# A nanobody against a response regulator domain

The site on this response regulatory domain-containing protein posed a mixed chemical problem. A helix displayed leucines and a phenylalanine among charged and polar side chains, with a proline-containing loop alongside. A binder had to cover the nonpolar surface while accommodating the polar groups around it.

Target sequence: MKSVLLIEDDKLISSLVRFRLNKEGYHVTTVEDGIQGLDAIENGHHDLIITDVMIPYKNGIEIINHSKKINPKIPVIVLSSLGEEEATVIKAFEMGASDFIPKPFNPNELSVRVNRLLRH

Starting nanobody: EVQLVESGGGLVQPGRSLTLSCAASGSISSVNLAGWYRQAPGKQRELVAAILDDSTDYADSVKGRFTISRDNAKNSIYLQMNSLRPEDTALYYCARYGFGLSPKLYWGQGTQVTVSS

Backbone model:
Amino acid sequence: MKSVLLIEDDKLISSLVRFRLNKEGYHVTTVEDGIQGLDAIENGHHDLIITDVMIPYKNGIEIINHSKKINPKIPVIVLSSLGEEEATVIKAFEMGASDFIPKPFNPNELSVRVNRLLRH
Amino acid sequence: EVQLVESGGGLVQPGRSLTLSCAASGSISSVNLAGWYRQAPGKQRELVAAILDDSTDYADSVKGRFTISRDNAKNSIYLQMNSLRPEDTALYYCARYGFGLSPKLYWGQGTQVTVSS
Repeated sequence: MKSVLLIEDDKLISSLVRFRLNKEGYHVTTVEDGIQGLDAIENGHHDLIITDVMIPYKNGIEIINHSKKINPKIPVIVLSSLGEEEATVIKAFEMGASDFIPKPFNPNELSVRVNRLLRH
Repeated sequence: EVQLVESGGGLVQPGRSLTLSCAASGSISSVNLAGWYRQAPGKQRELVAAILDDSTDYADSVKGRFTISRDNAKNSIYLQMNSLRPEDTALYYCARYGFGLSPKLYWGQGTQVTVSS
């Protein structure tokens, strides 16, 4: 069973992701801030990371950087709100983000992108 | 356009029950995600319960006391609140997530629940 780490402080978005991916057979671990996110990356095993760009204490760019240092092959999907700076999104891809999904998002689109990254 | 209207709030004594309703007007294509938030005076808004299809999630503070449900025929979601406590006093908001070509989060205006002896 594939494991997904979700780093997201919006509980409804966390519930959405967890509900959808659990139905598809993924295990989802959720944390609510960047410090918890970094701890989970260091002390757990995950096959994919989904992180908001704007999370408390450490931003999504720091999450990408740290996760790639530990496991350069780990796929990272970035969630971003409308109105987020284009430069921040570009930097996320430069740091090795695998995909980007603007919020609000269609759970079908999330599912397709997760499945693609984990099945190939 | 979708509008959400909450109802069922009021003043109740501790230990009593209330049922909140949230009816959607208009068409929400492919929407199965909904939730209830609450905001107490001086506090940040918190998610109380969420529902997607048959899956539900609850804040720890309400587990075992609150139940979220939905009636798709009436385009409505409900929050059954049992064993109410003074700490449950808040403005309760319905939220629904529309998944059409332009995904959107819809909010109601809120319904007040006050638990006081």

All structures and effects on binding came from computational prediction, not measurement. Numbering is sequential along each chain rather than by an antibody scheme.

Initially, the nanobody's Leu33 lay against target Leu12, Leu16 and Phe19, and framework residues Tyr37 and Leu47 helped cover Leu12. CDR2 gathered around target Phe19, while CDR3 reached the target stretch from Pro104 to Pro107. Each mutant was made from the best design so far, the baseline.

## CDR1 and CDR2 along the helix

Leu33Val + Ser55Ile + Leu101Ser was predicted to weaken binding sharply. The mutant could not be placed reliably, so there were no new contacts to inspect. Shortening binder Leu33 may have loosened its fit against the helix, though the other replacements could have contributed.

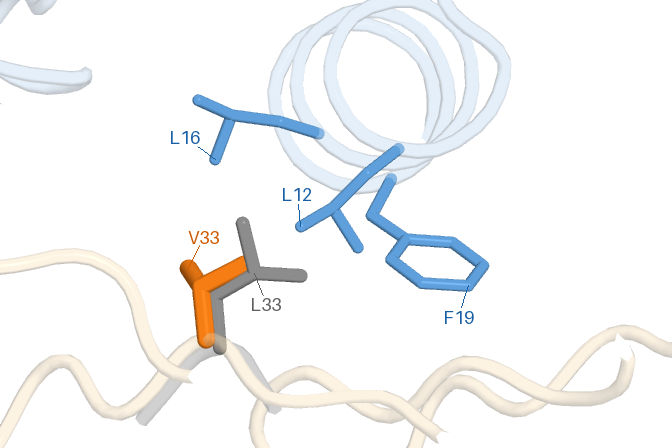
Leu33Val laid onto the earlier pose near target Leu12, Leu16 and Phe19, with the old side chain gray, the new one orange and target residues blue. Each close-up shows one of several predicted models, with close polar atoms joined by dashes; the text follows the consensus of the predictions, so the two can differ.

Val31Ser + Leu52Met + Ser55Arg strengthened predicted binding and became the baseline. Binder Leu52 had touched only target Phe19, whereas the longer, flexible methionine also reached Leu16 and Arg20. Arg55 lay against Phe19 as the serine had, and position 31 made no persistent contact. Methionine's reach offered a plausible explanation, but this mutant did not isolate it.

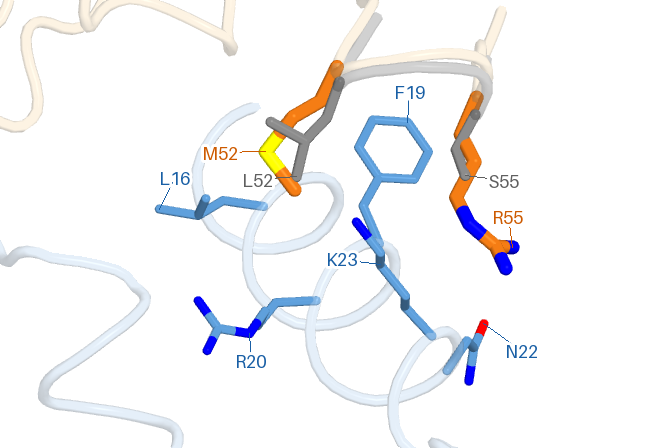
Leu52Met + Ser55Arg beside target Leu16, Phe19, Arg20, Asn22 and Lys23.

Ala34Ser was also predicted to strengthen binding and was carried forward. The alanine had only grazed target Leu12 and the serine had no stable partner on the target, so the contacts did not explain the gain.

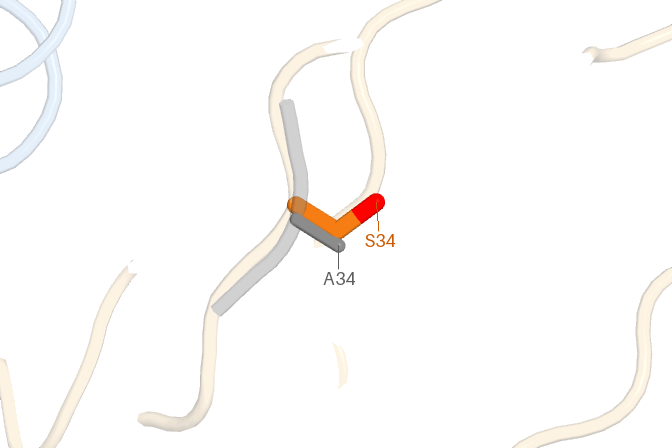
Ala34Ser, with no target residue near enough to be drawn.

The reversion Met52Leu greatly weakened computed binding. Leucine kept target Phe19 but lost Leu16, suggesting that the unbranched methionine fitted this surface better and had contributed to the earlier gain.

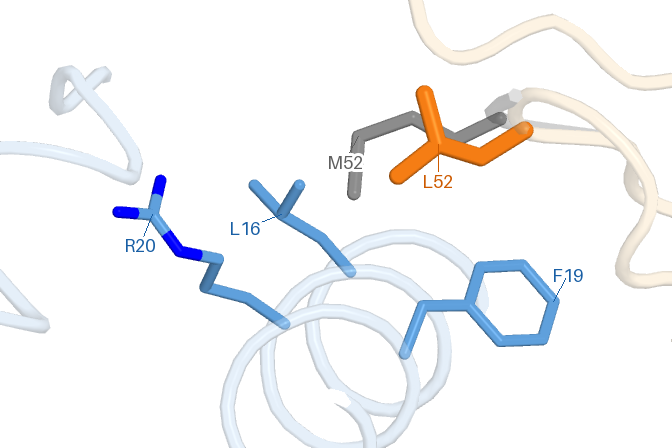
Met52Leu near target Leu16, Phe19 and Arg20.

Asn32Ser + Leu33Ile + Gly98Asp left predicted binding essentially unchanged, and the baseline stood. Isoleucine preserved the leucine's hydrophobic contacts and added target Ser15, while binder positions 32 and 98 stayed off the target. The added contact brought no evident net benefit.

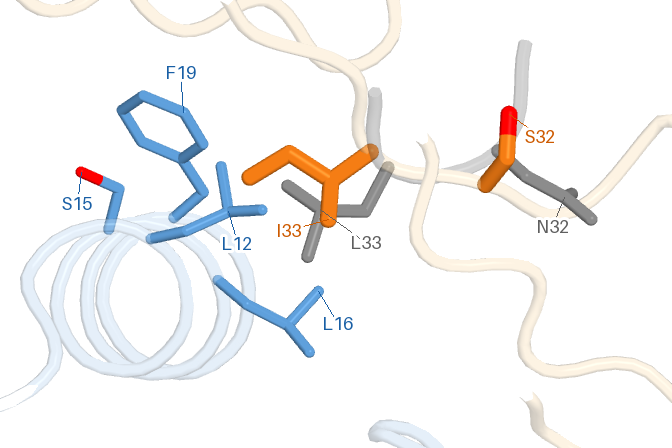
Leu33Ile and Asn32Ser with target Leu12, Ser15, Leu16 and Phe19.

## CDR3 and the target loop

Pro103Leu was predicted to weaken binding. The binder's proline had rested against target Pro104, Phe105 and Asn106; leucine retained only Pro104, and a new contact between binder Ala50 and target Phe19 did not compensate. The compact ring probably both matched the target loop and restrained CDR3.

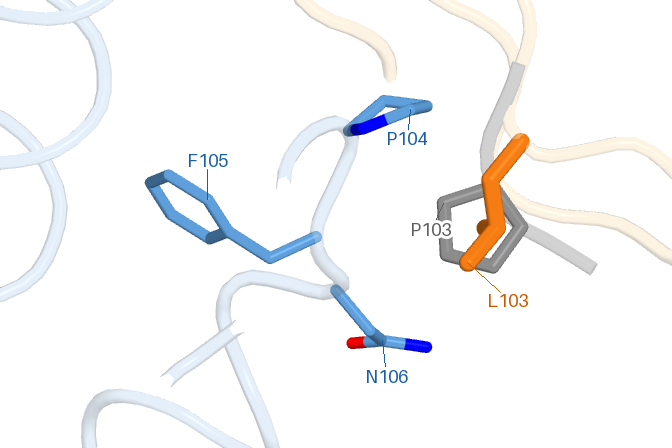
Pro103Leu opposite target Pro104, Phe105 and Asn106.

With Ser34Val + Thr56Ile + Tyr97Phe, modelled binding was much weaker, and no dependable pose emerged. Binder Tyr97 had bridged target Ile13, Leu16 and Pro104, and in the starting design had hydrogen-bonded to the Phe105 backbone. Losing its hydroxyl might have mattered, but so might losing the favorable Ser34 or changing Thr56 at the edge of target Phe19.

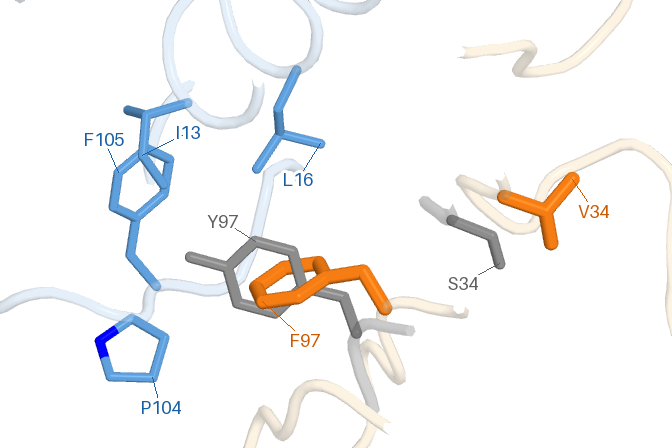
Tyr97Phe and Ser34Val with target Ile13, Leu16, Pro104 and Phe105.

## The helix face and its polar edge

Gly35Leu + Ala50Tyr + Leu105Tyr weakened predicted binding severely. All three binder positions had made little or no contact. Now Leu35 met target Leu12 and Leu16, Tyr105 met Leu12 and Ile13, and Tyr50 touched Leu16, Phe19 and Pro107 and hydrogen-bonded to Asn108. These contacts belonged to a different pose, suggesting that the original arrangement could not hold the extra bulk.

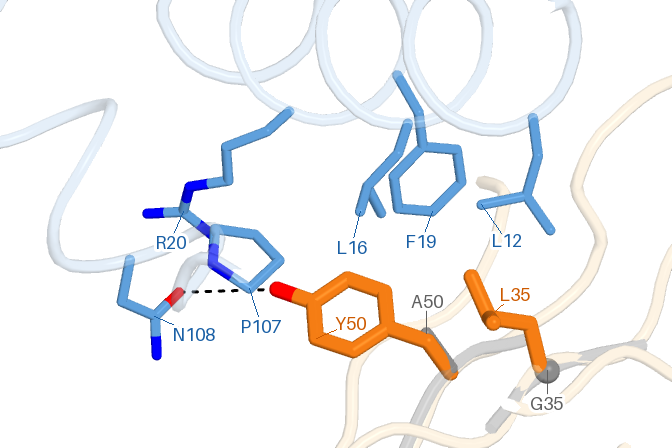
Ala50Tyr and Gly35Leu, with the old binder laid onto the new pose, near target Leu12, Leu16, Phe19, Pro107 and Asn108.

Asp57Gly alone was enough to weaken computed binding drastically. The aspartate had formed a salt bridge with target Arg18, hydrogen-bonded to Ser15 and leaned on Phe19. Glycine has no side chain to do this, and the pose became uncertain. The carboxylate probably helped orient CDR2, although added backbone flexibility could also have hurt.

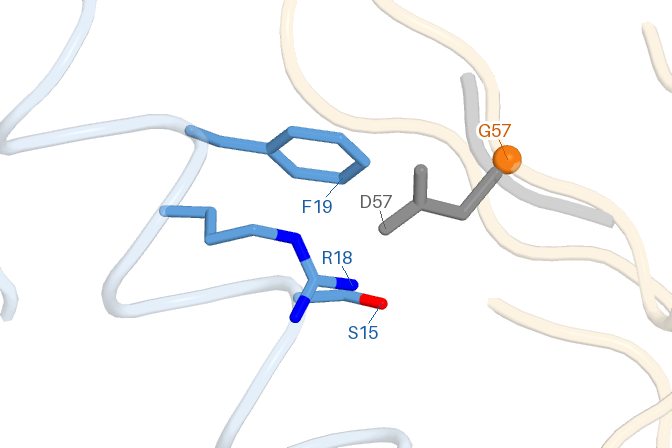
Asp57Gly laid onto the earlier pose beside target Ser15, Arg18 and Phe19.

Predicted binding weakened with Leu33Val + Lys104Val + Leu105Met. Binder Val33 still touched target Leu12 and Leu16 but fell short of Phe19. Met105 settled against target Leu12, and binder position 104 remained marginal. Valine at 33 had now appeared in two weaker mutants, consistent with its being too short, though it was never tested alone.

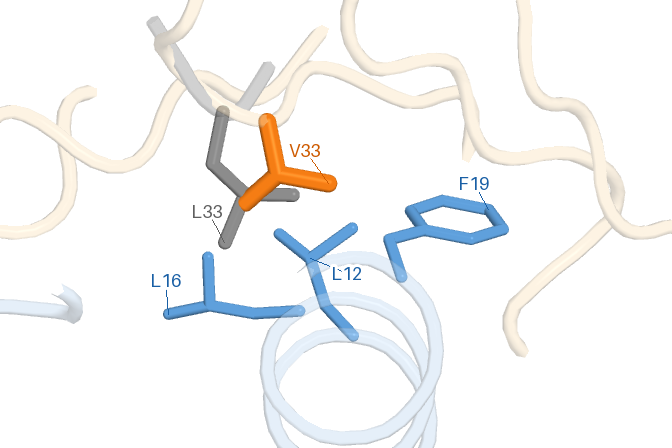
Leu33Val facing target Leu12, Leu16 and Phe19.

## Across helix and loop

Asp57Leu + Phe99Met + Pro103Ile was predicted to weaken binding greatly, and gave no trustworthy placement. It removed the carboxylate paired with target Arg18, the aromatic ring against Leu16 and Pro107, and the proline facing the target loop. Given the earlier single replacements, the changes at 57 and 103 could have sufficed, leaving the role of Phe99 unresolved.

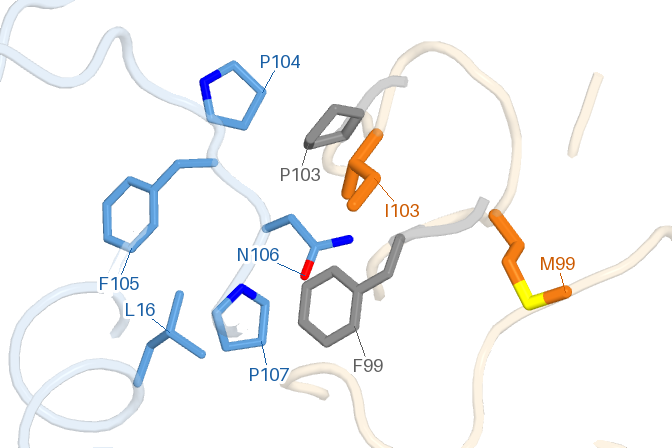
Pro103Ile and Phe99Met laid onto the earlier pose near target Leu16 and Pro104 through Pro107.

Leu33Ile + Gly98Asp + Ser102Pro strengthened modelled binding, and all three replacements entered the baseline. Ile33 again added target Ser15, and binder Tyr97 gained packing against target Phe105, although neither Asp98 nor Pro102 held a contact itself. Ile33 and Asp98 had been neutral alongside Asn32Ser, which pointed toward Pro102, perhaps through stiffening CDR3. Keeping Asn32 could also have mattered.

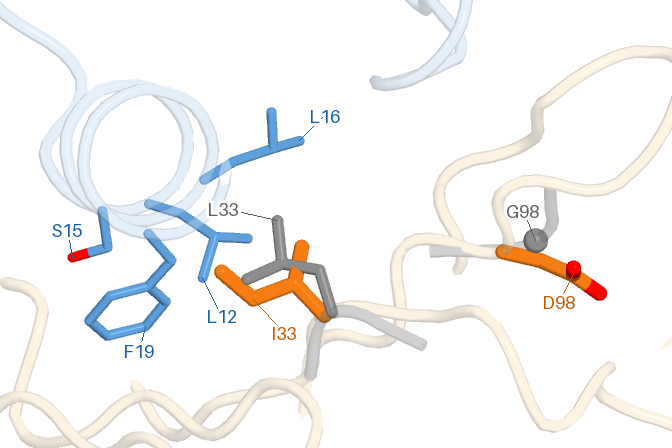
Leu33Ile and Gly98Asp with target Leu12, Ser15, Leu16 and Phe19.

Met52Ile + Phe99Leu + Pro103Trp caused a large predicted weakening, with no reliable pose. The original side chains had covered target Phe19, Leu16 and the stretch from Pro104 to Pro107. Tryptophan may have been too large for the proline's place, but positions 52 and 103 had each been sensitive alone, so the blame could not be divided.

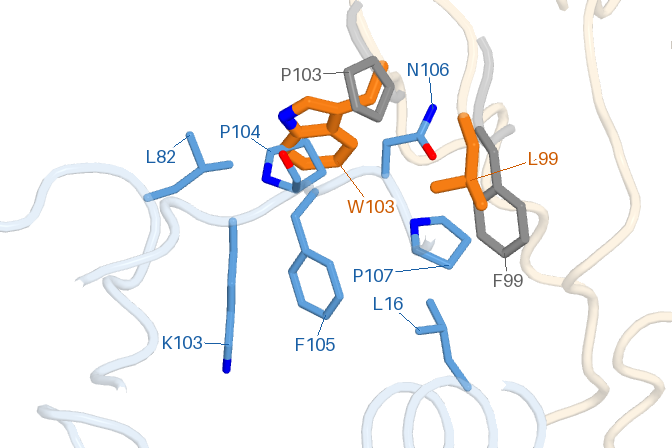
Pro103Trp and Phe99Leu laid onto the earlier pose near target Leu16, Leu82 and Lys103 through Pro107.

## Around target Phe19

Ala50Val + Asp53Glu + Arg55Leu made no appreciable difference to predicted binding and was not kept. Val50 packed against target Ser15 and Phe19, Glu53 formed a salt bridge with Lys23, and Leu55 stayed on Phe19. Meanwhile, binder Tyr37 and Leu47 lost target Leu12, and Asp57 lost its hydrogen bond to Ser15. The gains and losses may have cancelled.

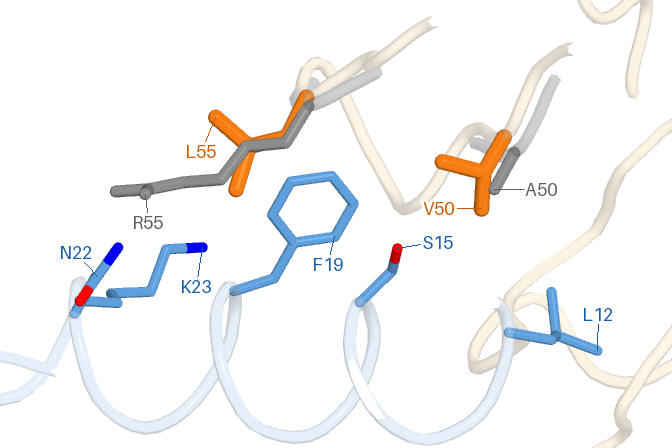
Ala50Val and Arg55Leu with target Leu12, Ser15, Phe19, Asn22 and Lys23.

Restoring starting residues through Ser31Val + Ser34Ala + Arg55Ser weakened computed binding substantially. The contacts offered little explanation: position 31 remained off the target, 34 still brushed Leu12, and 55 still met Phe19. The loss agreed with the earlier benefit of Ser34, without excluding a role for the other two.

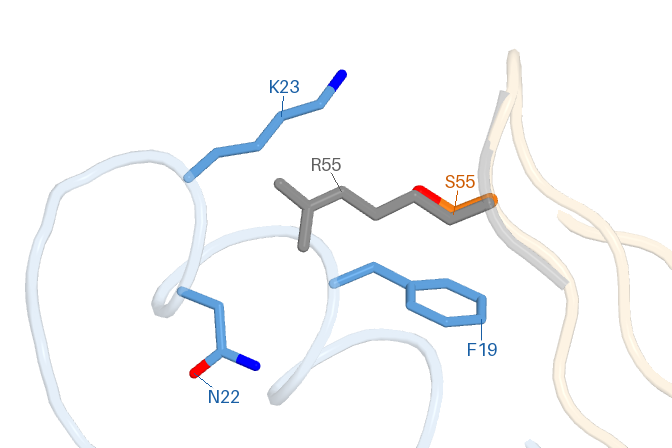
Arg55Ser near target Phe19, Asn22 and Lys23.

Asn32Ser + Arg55Ser + Pro102Ser was predicted to weaken binding. Ser55 kept target Phe19, positions 32 and 102 made no lasting contact, and binder Asp53 regained a salt bridge with target Lys23. However, binder Tyr97 lost the packing against target Phe105 that had arrived with Pro102, supporting an indirect role for that proline.

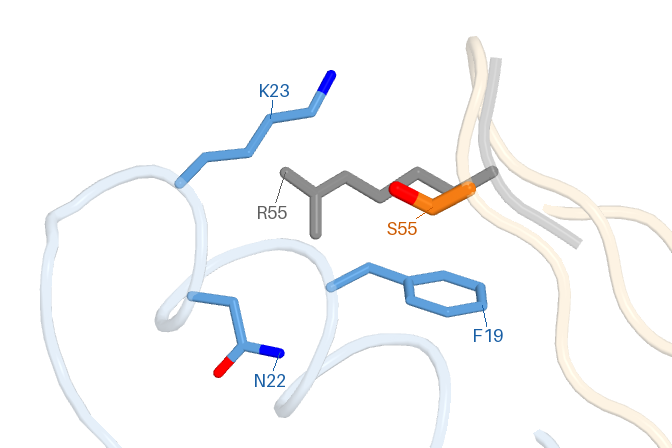
Arg55Ser alongside target Phe19, Asn22 and Lys23.

For Met52Leu + Arg55Gly + Pro103Val, predicted binding was far weaker and the nanobody had no well-defined position. The replacements altered two side chains on target Phe19 and the proline against the target loop. Met52Leu had already been costly alone, and the others may have compounded it.

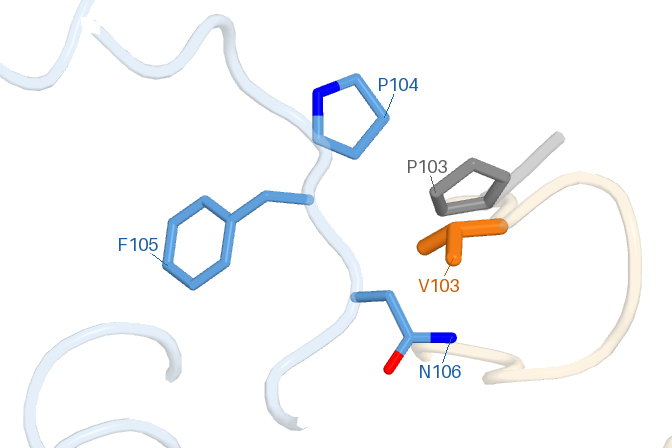
Pro103Val opposite target Pro104, Phe105 and Asn106.

## The interface as a whole

The best design carried Val31Ser + Leu33Ile + Ala34Ser + Leu52Met + Ser55Arg + Gly98Asp + Ser102Pro. It was predicted to bind far more strongly than the start, with moderate confidence in the modelled interface.

Final nanobody: EVQLVESGGGLVQPGRSLTLSCAASGSISSSNISGWYRQAPGKQRELVAAIMDDRTDYADSVKGRFTISRDNAKNSIYLQMNSLRPEDTALYYCARYDFGLPPKLYWGQGTQVTVSS

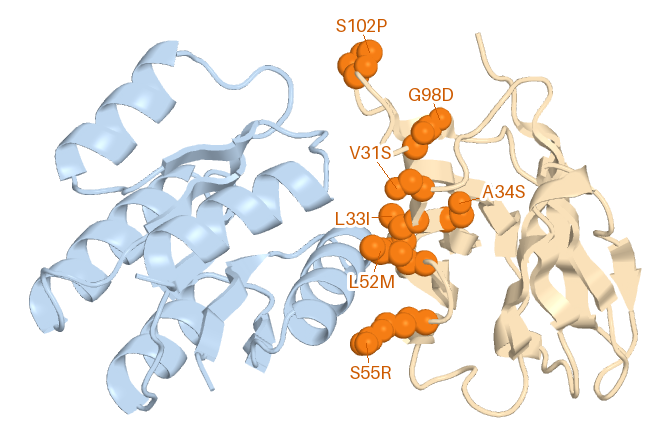
The final complex, with the target pale blue, the binder pale orange and side chains that differ from the start as orange spheres.

On the target helix, the predictions favored hydrophobic cover for Leu12, Leu16 and Phe19, with isoleucine or leucine at binder position 33 and methionine at 52, supported by Tyr37 and Leu47. At the polar edge they favored binder Asp57 facing target Ser15 and Arg18. Toward the target loop they favored binder Pro103, accompanied by the aromatic Tyr97 and Phe99, neither of which was tested alone. Ser34, and probably Pro102, helped with little or no direct contact, while a specific need for arginine at 55 was not established.

The predictions argued against shortening position 33, putting a branched side chain at 52, removing Asp57 or Pro103, or adding bulk at 35, 50 and 105 together. Neither mutant that gained a salt bridge to target Lys23 improved on its baseline, so preserving the fit across helix and loop appeared to matter more than adding contacts at the rim.